Q: The target is the MGS-like domain of the carbamoyl phosphate synthase large chain from Fusobacterium nucleatum subsp. nucleatum.

Target sequence: IKIKDYGRVLFTIDDKNKEAALNLAKGFSDVGFSILTTEGTGIYFEEYGLKVKKVGKIDNSDYSVLDAIQNGDVDIVINTTTKGKSSEKDGFRIRRKATEYGVICFTSLDTANALLRVIESMSFRVQTL

Starting minibinder: MAERFRSFSEFLESPEFQELLAKFLEEVRRKIEGLSDEELDAIFEGLEEGIREVLRAAMGSDSPESDEYVEELLEGIIFVARRVRRRRQ

A: Every structure and binding outcome here comes from prediction, and none has been measured.

Q: What does R29A+E72I do to the binder?

A: It is predicted to weaken binding greatly. Arg29, in binder helix 2, lies against target Leu129. Glu72, in helix 4, touches target Cys105 and Phe106 and hydrogen-bonds to Thr107. Isoleucine cannot make such bonds, but the mutant has no reliable placement, and either replacement could be responsible.

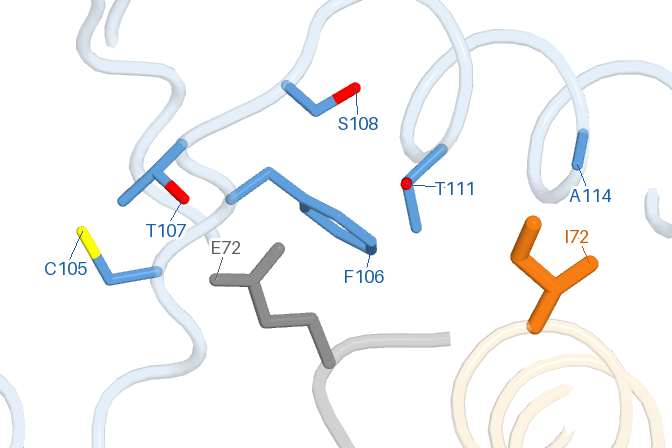
E72I overlaid on the earlier pose near target Cys105, Phe106 and Thr107, with the old side chain gray, the new one orange and target residues blue. In every panel, a dashed line is a polar contact in that particular model; the text counts only contacts that most of the models share.

Q: And E72Q alone?

A: Predicted binding is improved, and this becomes the running best. Gln72 keeps the glutamate's contacts and adds a hydrogen bond to the backbone of target Cys105. An amide can donate as well as accept hydrogen bonds, which probably suits this exposed backbone. Elsewhere, binder Val80 loses contact with target Tyr6.

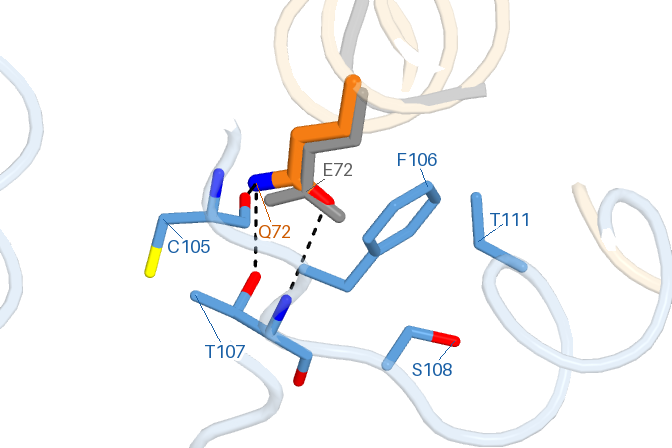
E72Q beside target Cys105, Phe106 and Thr107.

Q: With Gln72 in place, how does L25I+L73M fare?

A: A large predicted loss follows. Leu25 in binder helix 2 rests on target Met122, and Leu73 in helix 4 on target Ala114 and Leu115. Both replacements stay hydrophobic, so shape may be the trouble, though no dependable complex emerges to show where.

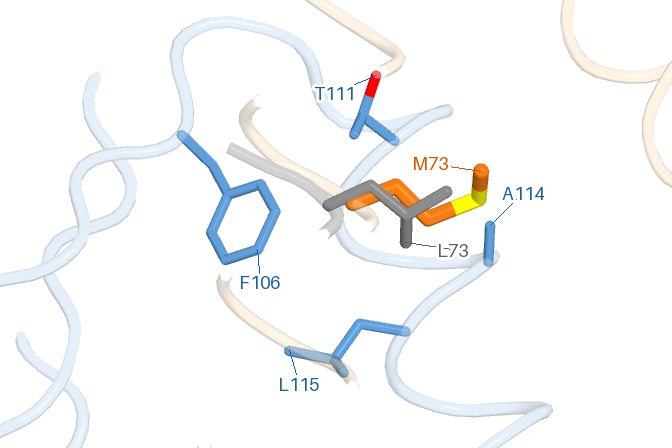
L73M near target Phe106, Thr111, Ala114 and Leu115.

Q: What about Q72L+R88E?

A: Predicted binding is reduced. Binder Leu72 still touches target Phe106 but gives up the hydrogen bonds to Cys105 and Thr107. At the end of helix 4, Glu88 only grazes target Val126, where Arg88 sits against it. The lost bonds are a plausible cause, though the two effects are not separated.

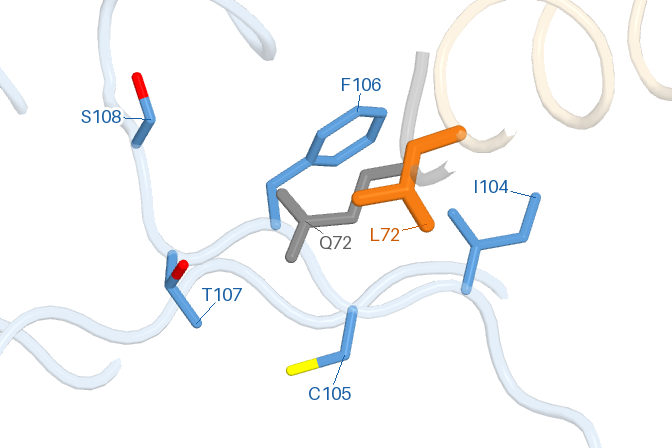
Q72L beside target Cys105, Phe106 and Thr107.

Q: What comes of R83K+V84S, both in helix 4?

A: Predicted binding is essentially unchanged, so the running best stays. Binder Lys83 remains against target Tyr6 but lacks the arginine's hydrogen bond to that backbone and its salt bridge to target Asp75. Ser84 only brushes Tyr6, which Val84 contacts fully. Binder Val80 gains contact with target Tyr6 and Met122, perhaps compensating.

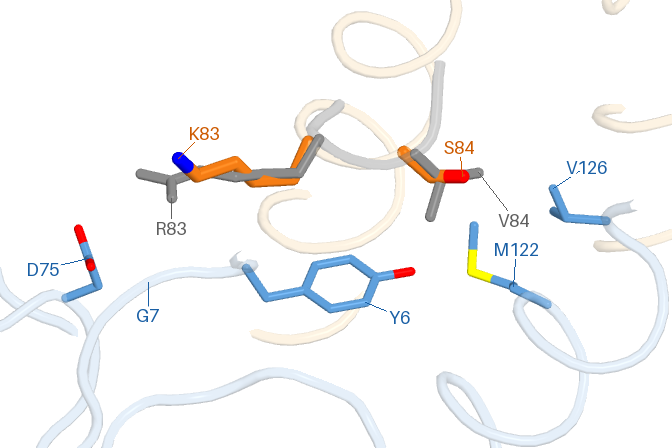
R83K+V84S near target Tyr6, Asp75 and Met122.

Q: How about Q72I+A81G?

A: The pair is predicted to weaken binding sharply, leaving no trustworthy pose. Isoleucine removes the amide that bonds binder Gln72 to target Cys105 and Thr107. Glycine removes the methyl group that binder Ala81 sets against target Met122, and may also loosen helix 4.

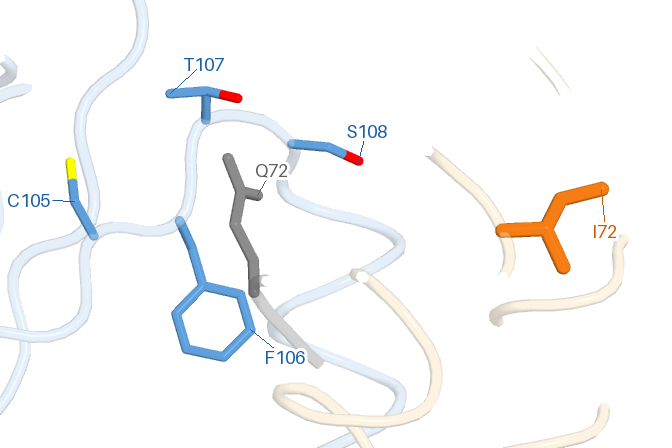
Q72I overlaid on the earlier pose near target Cys105, Phe106 and Thr107.

Q: And A81H+R83N?

A: Predicted binding is greatly reduced, with the binder's position uncertain. Histidine may be too bulky where binder Ala81 meets target Met122, and asparagine is probably too short to reach target Tyr6 and Asp75 as Arg83 does.

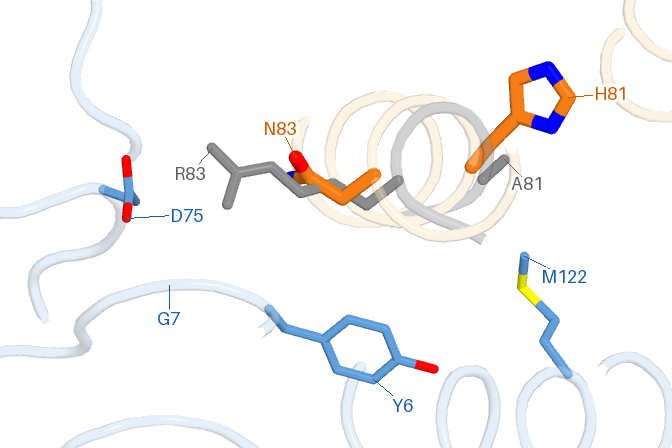
A81H+R83N near target Tyr6, Asp75 and Met122.

Q: What does F79R do by itself?

A: It brings a large predicted loss. Phe79, in binder helix 4, nestles among target Phe33, Asp75, Ile76 and Ile104. No convincing complex forms with arginine. Despite the nearby aspartate, this patch is mostly hydrophobic and likely prefers a ring to a charge.

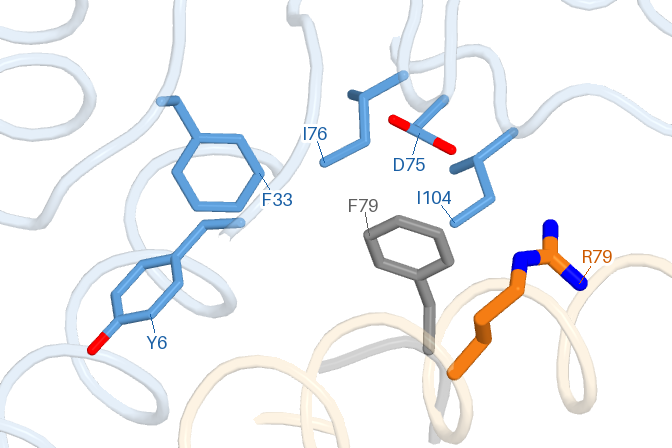
F79R near target Phe33, Asp75, Ile76 and Ile104.

Q: What happens with E13R+E68L?

A: Predicted binding stays about level, and neither replacement is kept. In binder helix 1, position 13 trades a glancing contact with target Arg117 for one with Asp110. In helix 4, position 68 skims target Thr107 either way. Binder Val80 regains target Tyr6. The replaced residues seem too peripheral to matter much.

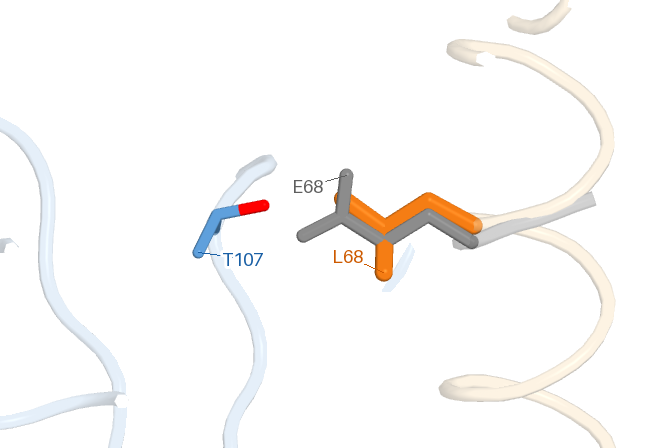
E68L near target Thr107.

Q: How does G76W+R87G turn out?

A: Predicted binding falls steeply, and the placement is unreliable. Gly76 in binder helix 4 lightly touches target Ile104, Phe106 and Leu115, where tryptophan may not fit. Further along, glycine removes Arg87's contact with target Tyr6 and its hydrogen bond to the Asp5 backbone. Either could matter.

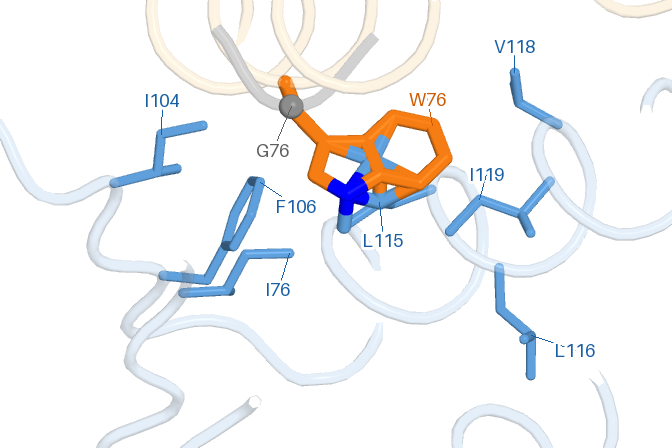
G76W near target Ile104, Phe106, Leu115 and Ile119.

Q: What about E75F+V80I?

A: This is a large predicted loss. In binder helix 4, Glu75 leans on target Ile104 and Val80 on target Ile119. Both replacements add hydrophobic bulk that could crowd the interface, but without a credible pose that remains a guess.

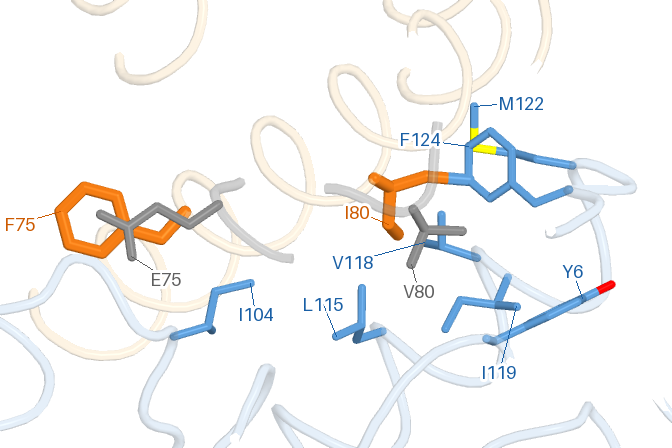
E75F+V80I near target Tyr6, Ile104 and Ile119.

Q: And S9R+A81V?

A: Together they are predicted to strengthen binding, and both join the running best. In binder helix 1, Arg9 stays against target Asp110 without the serine's hydrogen bond. Val81 lacks the alanine's steady contact with target Met122. Opposite charges on Arg9 and Asp110 may help, but the contacts do not explain the gain.

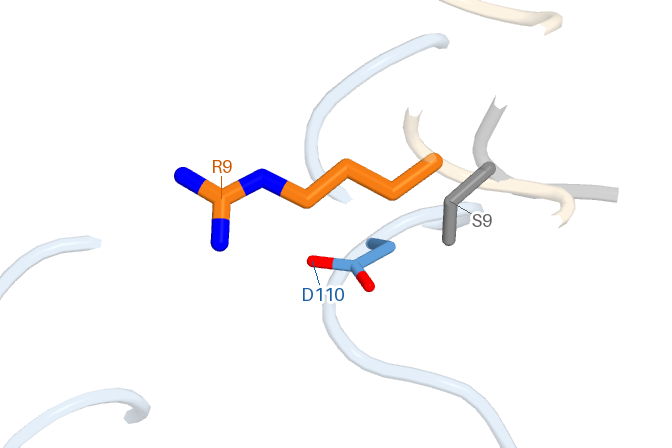
S9R beside target Asp110.

Q: On that design, what does L25P+R83K do?

A: Predicted binding is much reduced. Binder Pro25 loses target Met122, and Lys83 touches target Tyr6 without bonding to it or to Asp75. The binder shifts: its Arg9 and Leu12 leave the target while its Leu47 meets target Val118 and Met122. Since R83K is tolerated alongside V84S, proline distorting helix 2 is the likelier cause.

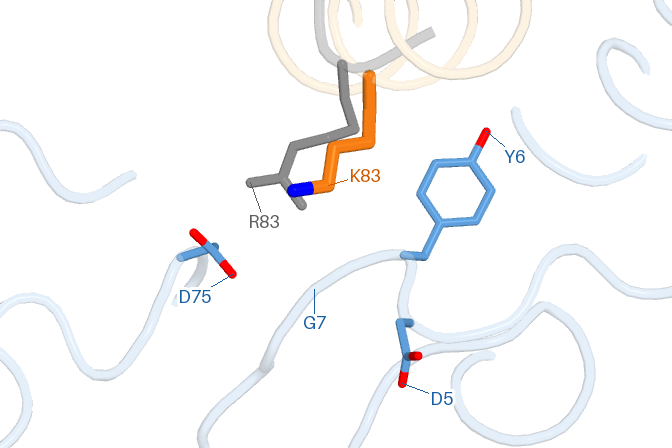
R83K near target Tyr6 and Asp75.

Q: What about A22R+L25V, both in helix 2?

A: This gives a predicted gain and becomes the running best. Binder Val25 keeps the leucine's contact with target Met122 and adds Ser121. Ala22 grazes target Arg125, whereas Arg22 makes no lasting contact. The shorter valine may let the helix settle closer, though neither replacement is tested alone.

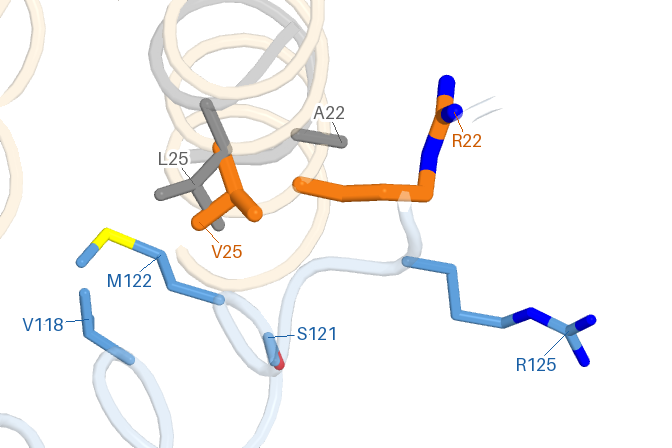
A22R+L25V near target Ser121, Met122 and Arg125.

Q: From there, how does F79R+V80A fare?

A: Predicted binding drops heavily. Binder position 79 loses the patch around target Phe33 and Ile76, and position 80 loses target Tyr6, Ile119 and Met122. The pose moves, also parting binder Val25 from Met122 and Arg83 from Tyr6. Helix 4 appears to lose its hydrophobic anchor.

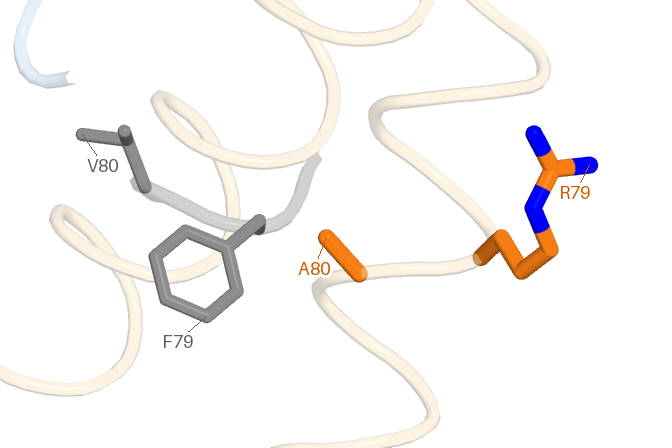
F79R+V80A with the old binder overlaid on the new pose and no target residue near enough to draw.

Q: And V80A alone?

A: It is predicted to weaken binding, though less than the pair. Binder Ala80 still touches target Ile119 but no longer Tyr6 or Met122, suggesting that valine's branches are needed to fill this space.

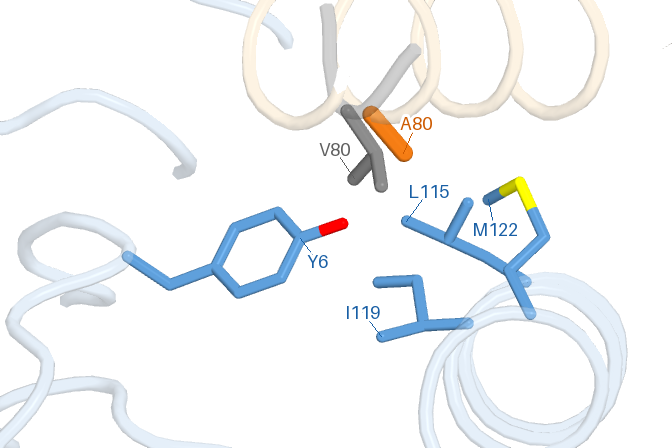
V80A near target Tyr6, Ile119 and Met122.

Q: What does F79R+R87Q give?

A: A large predicted loss results, with a shifted pose. Binder Arg79 leaves the hydrophobic patch and hydrogen-bonds to the backbone of target Gly102. Gln87 keeps the bond to the target Asp5 backbone and exchanges contact with Ile3 for Asp5 and Tyr6. Binder Gln72 loses its packing against target Cys105. Given its effect alone, F79R is the main suspect.

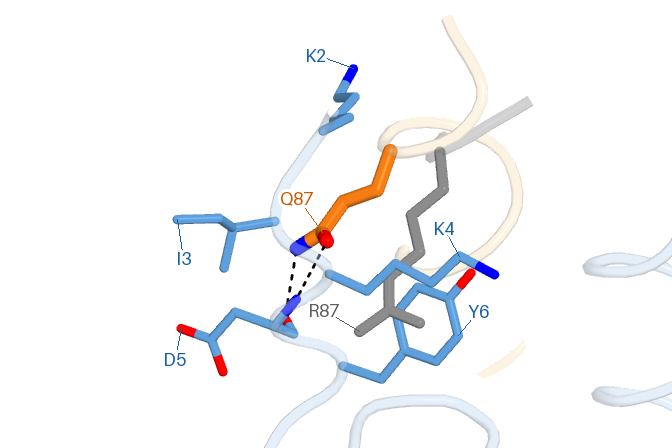
R87Q near target Ile3, Asp5 and Tyr6, with the old binder overlaid on the new pose.

Q: How about Q18H+L21Y?

A: Predicted binding is far weaker. In binder helix 2, Gln18 brushes target Arg117 and Leu21 rests on target Val118, and neither new residue holds a contact. Tyrosine may be too large and polar for the leucine's place, although histidine could contribute.

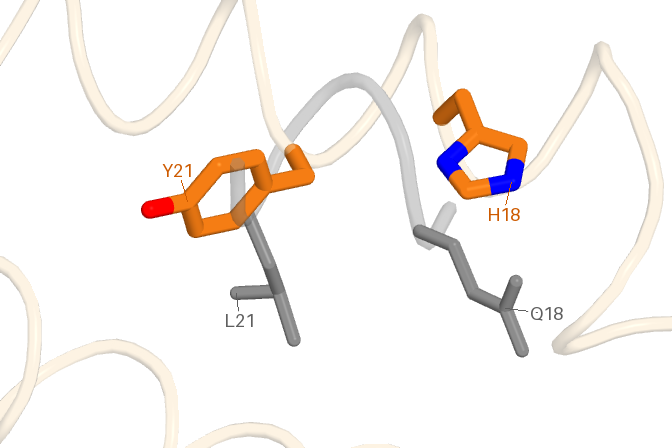
Q18H+L21Y with the old binder overlaid on the new pose and no target residue near enough to draw.

Q: And F79R+V84R?

A: Predicted binding is greatly reduced, and no pose can be trusted. Charges replace binder Phe79, on the patch around target Phe33, and Val84, on target Tyr6. F79R could account for this by itself, so little can be said about Arg84.

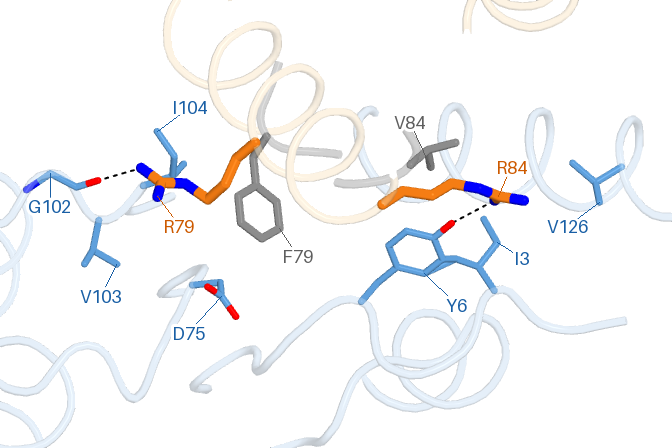
F79R+V84R near target Tyr6, Asp75 and Ile104.

Q: Which design is best overall?

A: The one carrying S9R+A22R+L25V+E72Q+A81V, whose predicted binding is far stronger than the start's. In its confidently modelled complex, binder Arg9 forms a salt bridge with target Asp110 and Val81 touches target Met122, though neither contact appears when those replacements are first made.

Final sequence: MAERFRSFREFLESPEFQELLRKFVEEVRRKIEGLSDEELDAIFEGLEEGIREVLRAAMGSDSPESDEYVEQLLEGIIFVVRRVRRRRQ

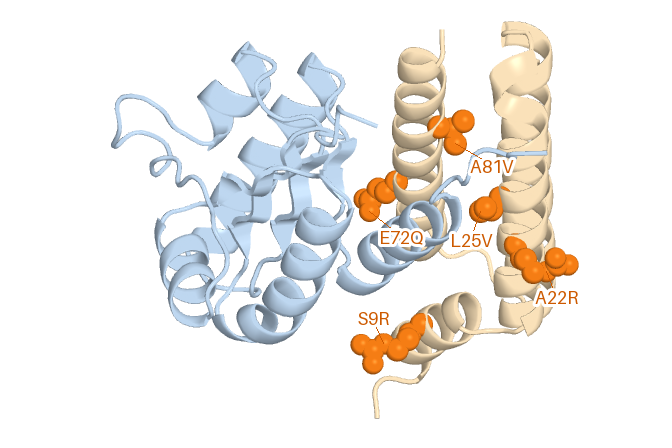
The whole final complex, with the target pale blue, the binder pale orange and side chains that differ from the start as orange spheres.

Q: What does this target want from a binder?

A: The predictions favor a closely fitted hydrophobic face on binder helix 4. Phe79 covers target Phe33, Ile76 and Ile104, and Val80 fills the space among target Tyr6, Ile119 and Met122. Beside them, binder position 72 does best with glutamine, whose amide bonds to target Cys105 and Thr107. Single replacements support each of these choices.

With less certainty, they favor compact aliphatic side chains along the target helix from Ala114 to Met122, supplied by binder Leu21, Val25, Leu73 and Val81, and arginine at binder position 9 facing target Asp110. Binder Arg83 and Arg87 bond to the target backbone at Tyr6 and Asp5, although position 83 can tolerate lysine.

The predictions disfavor arginine at binder position 79 and alanine at 80. Paired replacements also caution against hydrophobic residues at 72, proline at 25, and bulky rings at 21, 76 or 81.